# Nanobody changes against a DUF1257 domain-containing protein

The target is a DUF1257 domain-containing protein from Cyanobacteriota.

Target sequence: MSHLSILPTAYTRADLLETALQHEGFDVAKSAVMAPFNGKSHLVDLLANLPDGSPSLGWGLGSDGVITMVGDLQRLARHQSLEARLQRVARRYALLAALESMDCFGSSATMIIESF

Starting nanobody, numbered sequentially along the chain: QVQLVESGGGLVQAGGSLRLSCAASGYTISSYNIGWFRQAPGKEREGVAAMYLSFGITLYADSVKGRFTISRDKGKNTVYLQMDSLKPEDTATYYCAAGPLSRRSMSELQWGQGTQVTVSS

All structures and binding effects here are computed, not measured, and may be mistaken.

## S31D, I57L and P100K

Binder I57, in CDR2, lies against target A94, L95, M111 and I113. S31 in CDR1 grazes target A10, T12 and V66, and P100 in CDR3 grazes target R13. After these changes, the binder is predicted to bind more loosely than the starting design, which remains the current lead.

The mutant cannot be placed reliably on the target, so no contacts explain the loss. A lysine near target R13 could be repelled, but its effect is not isolated.

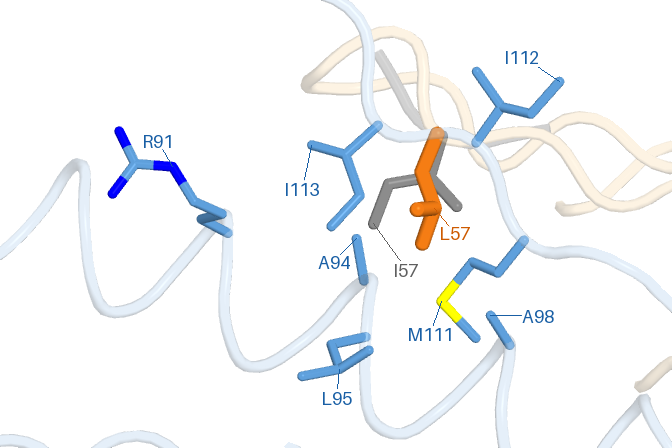
I57L among target A94, L95, M111 and I113, with the old side chain gray, the new one orange and target residues blue. In every panel, a dashed line is a polar contact in that particular model; the text goes by what most predictions agree on, which may be fewer bonds.

## A50Y, Y52H and L53W

In CDR2, Y52 rests on target A97 and A98 and hydrogen-bonds to target S101. Binder A50 just reaches target F105, and L53 has no consistent partner. What the three changes produce, in the prediction, is much weaker binding, and they are dropped.

No dependable structure emerges. Histidine may cover the target's alanines poorly, or a tyrosine may not fit where alanine sat.

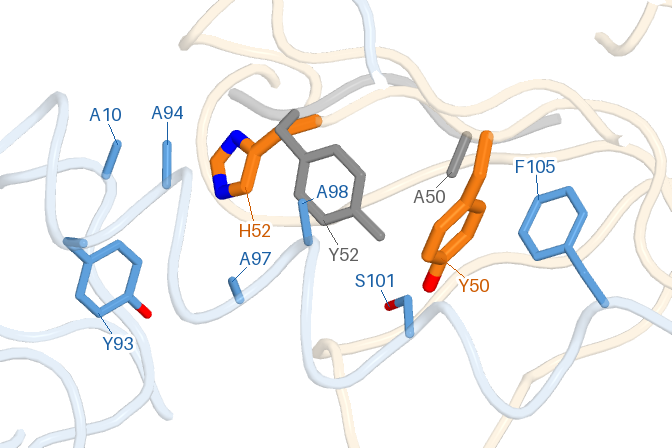
Y52H and A50Y beside target A97, A98, S101 and F105.

## R104Q

Binder R104, in CDR3, forms a salt bridge with target E100 but sits near the like charge of target R13. The binder bearing R104Q is predicted to engage the target about as tightly as the current lead does, so arginine stays.

Q104 has no lasting contact. Binder K65 gains a hydrogen bond to target T110, while binder R103 loses its backbone bond to target D103. Removing an attraction and a repulsion together may roughly cancel out.

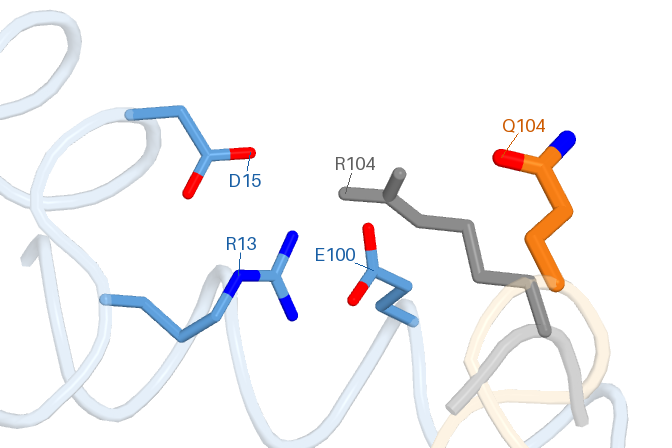
R104Q with target R13, D15 and E100.

## Y52P, F55S and I57K

These CDR2 residues line a target helix. Y52 meets target A97, A98 and S101, F55 meets target Y11, A90, Y93 and A94, and I57 meets target A94, L95, M111 and I113. Computed for this mutant: far weaker binding to the target. The current lead stands.

The binding geometry is uncertain. Removing two aromatic rings plausibly uncovers a largely nonpolar surface, and proline may distort CDR2, but no single change can be blamed.

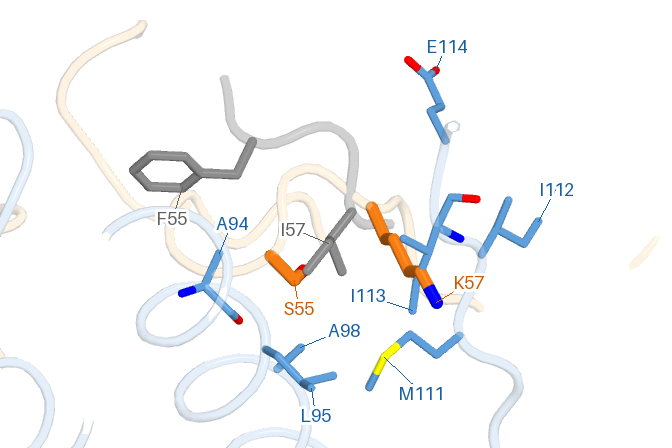
I57K and F55S, laid onto the earlier design's pose, near target A94, L95, M111 and I113.

## S105Y

Binder S105, in CDR3, makes no regular contact with the target. After S105Y, the binder is predicted to bind tighter, and this mutant becomes the current lead.

Y105 brushes target R13, and binder Y32 now settles against target T12. A large ring can reach an arginine that serine cannot, although so light a contact may be only part of the reason.

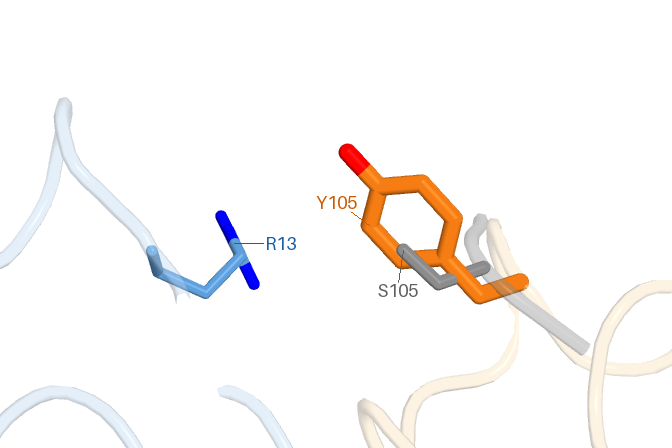
S105Y next to target R13.

## Y52K, T58A and S102I

Binder Y52 covers target A97 and A98 and bonds to target S101. T58 pairs its backbone with that of target I112, and S102 in CDR3 leans on target E100. What these changes produce is much weaker predicted binding, and none is kept.

The complex has no trustworthy model. A lysine over the helix alanines is a plausible culprit, since it puts a charge where a ring covered nonpolar surface, but the other changes may contribute.

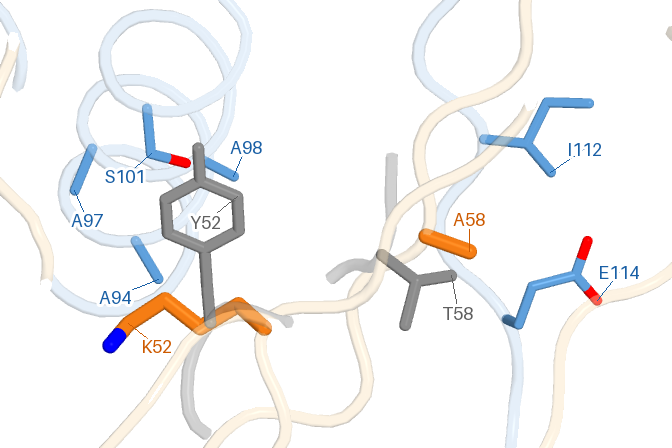
Y52K and T58A with target A97, A98, S101 and I112.

## Y32T, S102R and Y105F

Y32, in CDR1, touches target T12 and hydrogen-bonds to the backbone of target D64. Binder S102 meets target E100, and binder Y105 skims target R13. The binder bearing these changes is expected to engage the target less tightly than the current lead does, and is set aside.

R102 forms salt bridges with target E100 and D103 but comes near target R13. Binder T32 and F105 hold no stable contacts, and binder L59 loses target M102. The new bridges apparently fail to offset the lost contacts and nearby like charge.

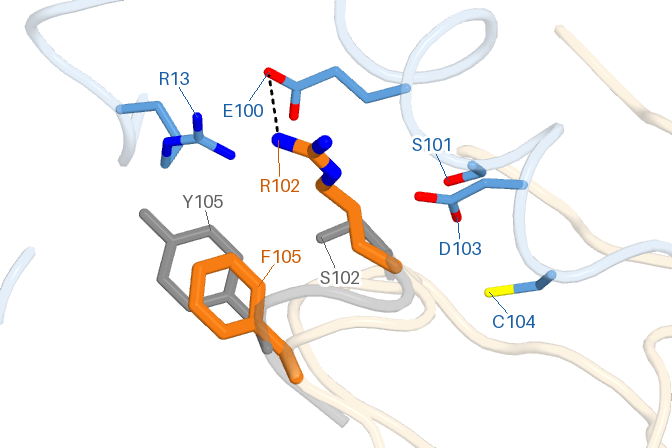
S102R and Y105F near target R13, E100 and D103.

## S54G, F55L and S102N

Binder F55 sits among target A10, Y11, A90, Y93 and A94. Its neighbour S54 grazes target A10, and S102 rests on target E100. Computed for the three changes: weaker binding to the target. They are not carried forward.

L55 retains only target A90 and A94, and G54 has no partner. N102 adds a hydrogen bond to target E100, while binder Y32 loses its bond to target D64. Leucine probably spans this patch less well than a ring, though glycine could also loosen the loop.

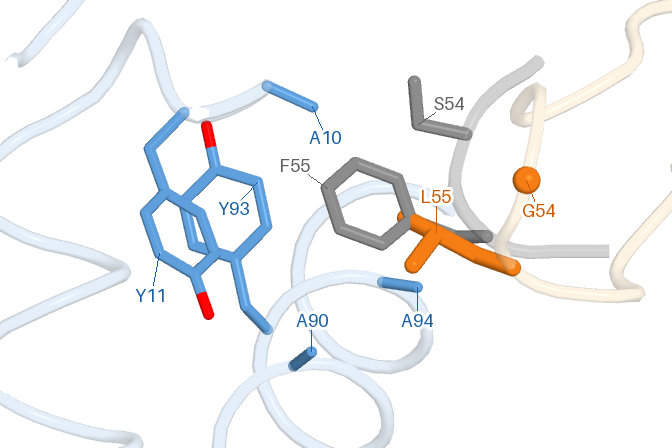
F55L and S54G with target A10, Y11, A90, Y93 and A94.

## L59W

Binder L59, in CDR2, nestles among target S101, M102, F105 and M111. After L59W, the binder is expected to bind more loosely, so leucine stays.

W59 hydrogen-bonds to the backbone of target A98 and touches target A98, M102, F105, A109, T110 and M111, while binder F55 loses target Y11. Despite its wider reach, the rigid ring may fit poorly and shift the rest of CDR2.

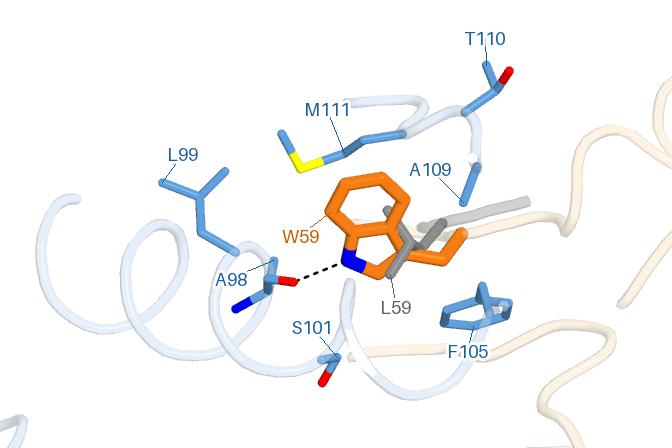
L59W among target A98, S101, F105, A109, T110 and M111.

## S31G, N33P and Y52F

In CDR1, S31 lightly touches target A10, T12 and V66, and N33 has no regular partner. Binder Y52 lies on target A97 and A98 and bonds to target S101. What these changes produce, as modelled, is tighter binding, and all three join S105Y in the current lead.

F52 keeps both alanine contacts without the hydrogen bond, suggesting that the ring matters more than the hydroxyl. G31 grazes target A10 and T12, and P33 grazes target T12. Glycine and proline may favorably reshape CDR1, but the contacts do not show where the gain arises.

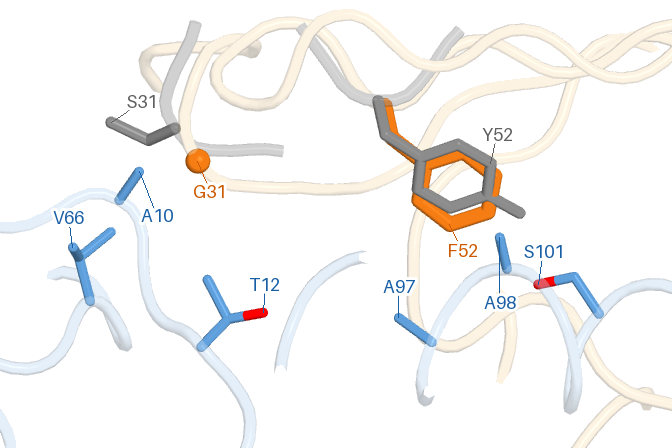
Y52F and S31G with target A10, T12, A97, A98 and S101.

## G31N, L53F and Y105F

Binder G31 skims target A10 and T12, and binder Y105 skims target R13, D15 and E100. L53 has no lasting contact. The binder bearing these changes is predicted to engage the target more tightly than the current lead does, and takes its place.

N31 now rests on target A10 and binder F105 on target R13, while F53 finds no regular partner. Binder R104 gains salt bridges with target D15 and E100, though it also nears target R13. Closer seating around this target loop may explain the gain. Y105F also appeared in an earlier, weaker-ranked mutant, where it made no such contact, so its role seems to depend on context.

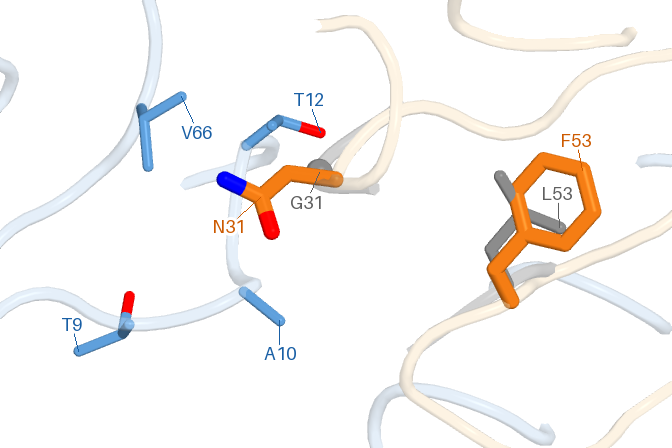
G31N and L53F with target T9, A10, T12 and V66.

## S54Y, F55A and I57L

Binder F55 contacts target A10, Y11, Y93 and A94, I57 contacts target A94, A98 and M111, and S54 just reaches target A10. Computed for this mutant: weaker binding to the target. The current lead is unchanged.

A55 only brushes target A94 and S115, and Y54 supplies no replacement contact. L57 keeps the isoleucine's partners and adds target L95. Farther away, the binder loses the Y32 bond to target D64, the R104 bridge to target D15 and the F105 contact with target R13. Removal of the F55 ring is the likeliest cause, though it is not tested alone.

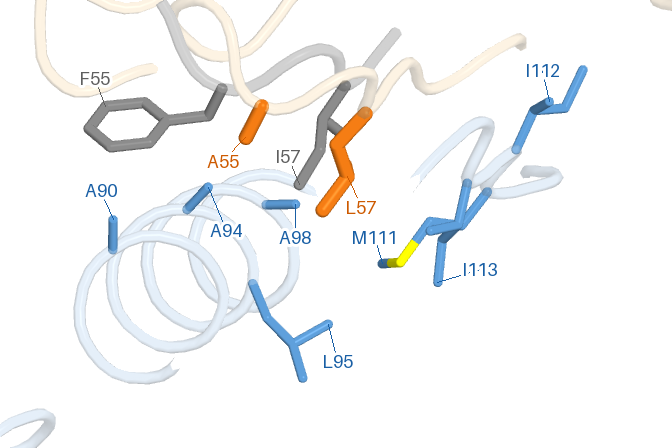
I57L and F55A beside target A90, A94, L95, A98 and M111.

## Y27F, T58N and S102E

Y27, in CDR1, lies against target D64. Binder T58 pairs with the backbone of target I112, and S102 touches target E100. After these changes, the binder is predicted to bind more loosely, and they are discarded.

N58 preserves the backbone pairing, but F27 leaves target D64. E102 bridges to target R13 while pressing against the like-charged target E100. Binder F53 gains target Y93 and A94, F55 trades target A10 and Y11 for R91, and Y32 loses its bond to target D64. Repulsion and a loosened CDR1 could both contribute.

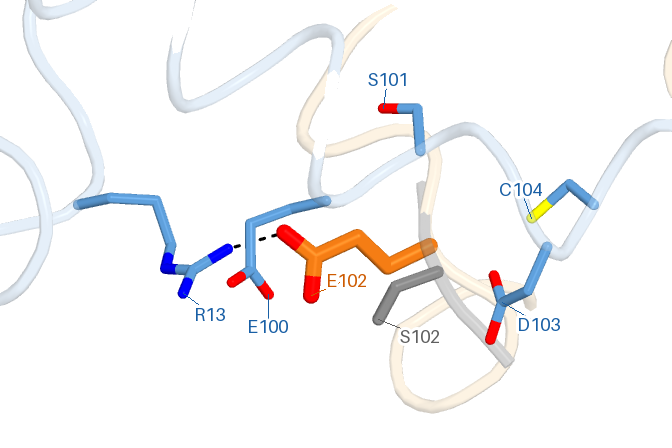
S102E near target R13, E100 and D103.

## S102A

Binder S102 sits against target E100. What S102A produces, where the target is concerned, is essentially unaltered predicted binding, and serine is retained.

A102 makes the same contact, which suggests that a small side chain suffices and the hydroxyl adds little.

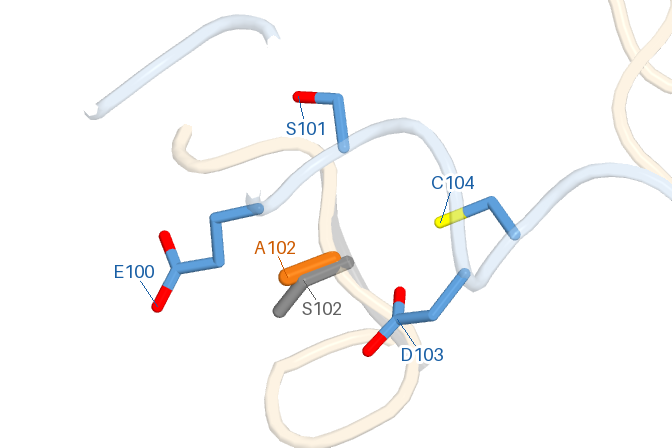
S102A with target E100, S101, D103 and C104.

## L101I

Binder L101, in CDR3, hydrogen-bonds through its backbone to target S101. The binder bearing L101I is expected to engage the target about as tightly as the current lead does, so the change is not adopted.

I101 keeps the bond and also nestles against target S101. The backbone interaction, available to either isomer, may matter more than the added packing.

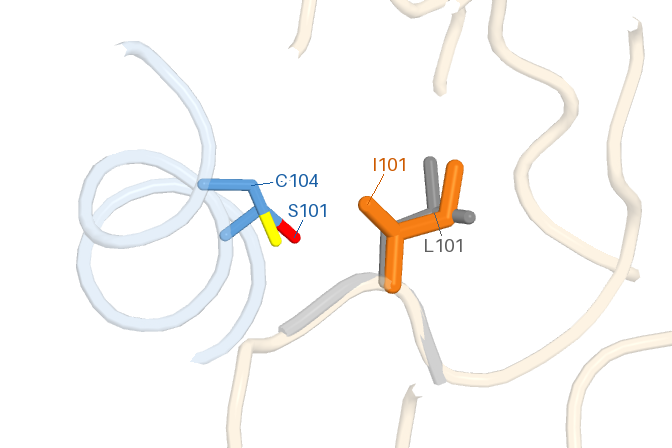
L101I beside target S101 and C104.

## Y32I

Binder Y32 rests on target T12 and bonds to the backbone of target D64. Computed for Y32I: about the same binding to the target. Tyrosine stays.

I32 gives up both interactions and meets target V66 instead, while binder S102 gains a hydrogen bond to target E100. The new contacts appear to make up for the old ones.

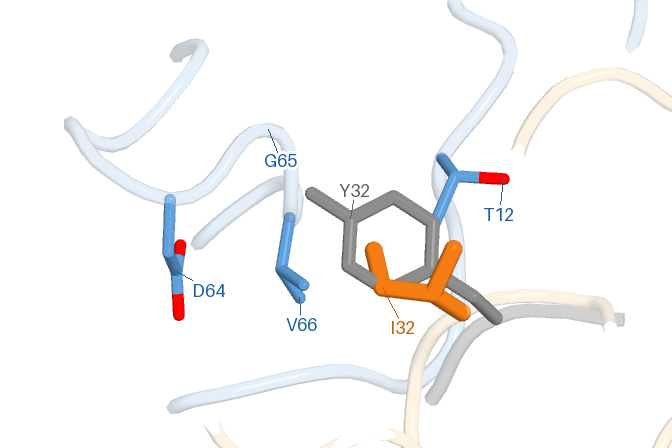
Y32I with target T12, D64, G65 and V66.

## N31Q, I57D and R103Q

Binder N31 touches target A10, and I57 covers target A94, A98 and M111. R103, in CDR3, lies against target D103 and shares hydrogen bonds with it involving both backbones. After these changes, the binder is expected to bind much as before, and the current lead is kept.

Both glutamines preserve the earlier contacts. D57 instead forms a salt bridge with target R91, touches target I113 and bonds to the backbone of target E114. Binder F53 gains target Y93, A94 and A97, while F55 loses target A10 and Y11 and Y32 loses its bond to target D64. The aspartate's polar partners and the newly engaged F53 may compensate for the missing isoleucine.

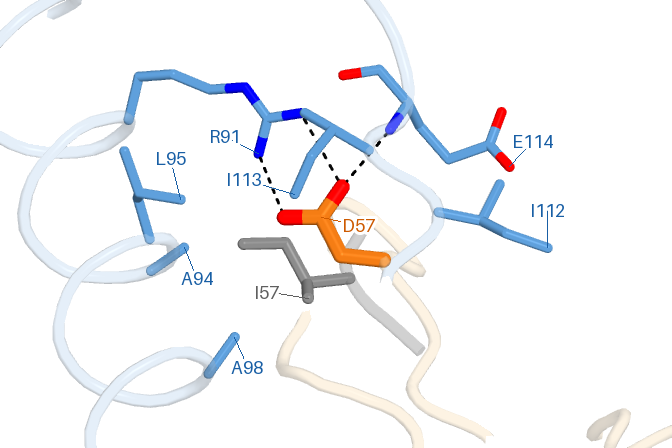
I57D among target R91, A94, A98, I113 and E114.

## G56A, L59I and L101F

Binder G56, in CDR2, pairs with the backbone of target E114. L59 fits among target A98, S101, M102, F105 and M111, and the L101 backbone bonds to target S101. What these changes produce in the model is weaker binding, so none is kept.

A56 maintains the pairing and adds packing against target E114. I59 loses target S101, and F101 touches that serine but no longer bonds to it. A poorer fit around target S101 is a reasonable explanation, although replacing glycine could also strain the backbone.

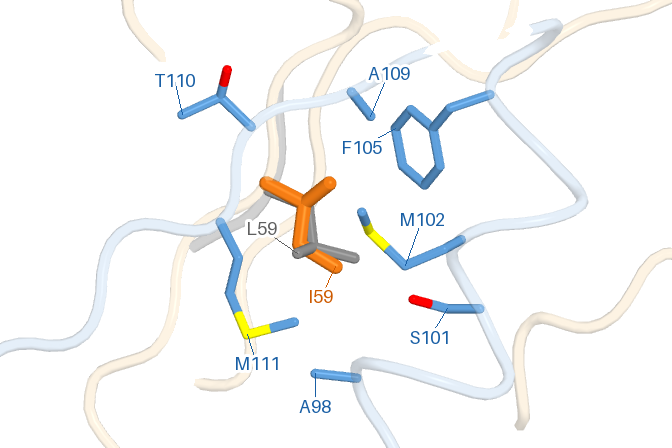
L59I with target A98, S101, M102, F105 and M111.

## L59Y

Binder L59 reaches target A98, S101 and M102 on the helix, along with target F105 and M111. The binder bearing L59Y is predicted to engage the target far less tightly than the current lead does, and leucine remains.

Y59 keeps target M102, F105 and M111 and adds A109, but loses A98 and S101. A flat ring with a polar tip probably suits this mostly nonpolar site poorly. Size alone seems not to be the reason, since the larger tryptophan cost less in an earlier lead.

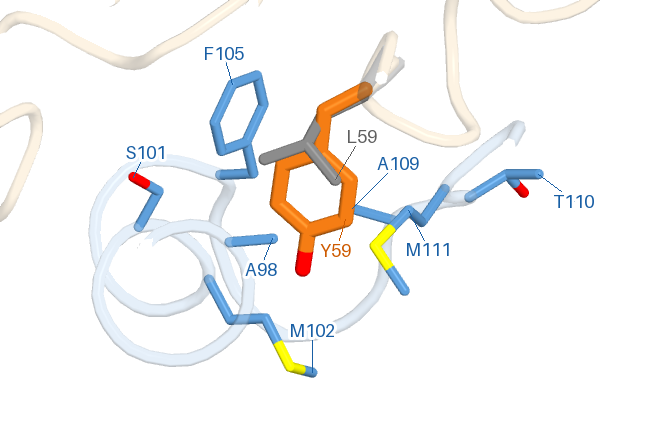
L59Y among target A98, S101, M102, F105, A109 and M111.

## The final design and what the target favors

The best design overall is the mutant made by G31N, L53F and Y105F. Relative to the start it carries S31N, N33P, Y52F, L53F and S105F. Its predicted binding is far better, and its interface is modelled with confidence.

Final sequence: QVQLVESGGGLVQAGGSLRLSCAASGYTISNYPIGWFRQAPGKEREGVAAMFFSFGITLYADSVKGRFTISRDKGKNTVYLQMDSLKPEDTATYYCAAGPLSRRFMSELQWGQGTQVTVSS

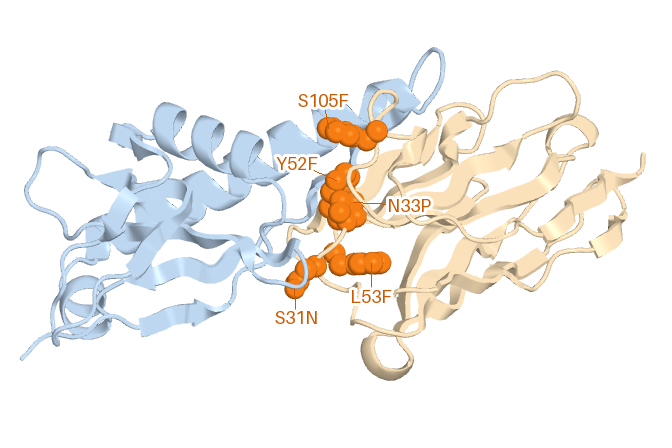
The whole final complex, with the target pale blue, the binder pale orange and side chains that differ from the start as orange spheres.

The predictions favor a binder whose G56, T58, Y60 and D62 pair backbone to backbone with target E114, I112, T110 and S108, while framework F37 and G47 hold target C104. Along the target helix they favor nonpolar CDR2 side chains: phenylalanine at 52 and 55, and leucine at 59. Position 59 has the most direct evidence, because tryptophan and tyrosine each weaken predicted binding on their own. Isoleucine suits 57, although aspartate is tolerated in one combination where it reaches target R91.

In CDR3, the predictions favor an aromatic ring at 105 near target R13, a small residue at 102 beside target E100, and an intact backbone bond from 101 to target S101. N31 and P33 in CDR1 and F53 in CDR2 belong to favorable combinations but are not tested alone, and binder positions 32, 103 and 104 allow some variation.

Beyond bulky rings at binder position 59, the predictions argue against replacing the six-membered ring at 52, shrinking 55 or enlarging 102, though these last cautions rest on mutants with several changes at once.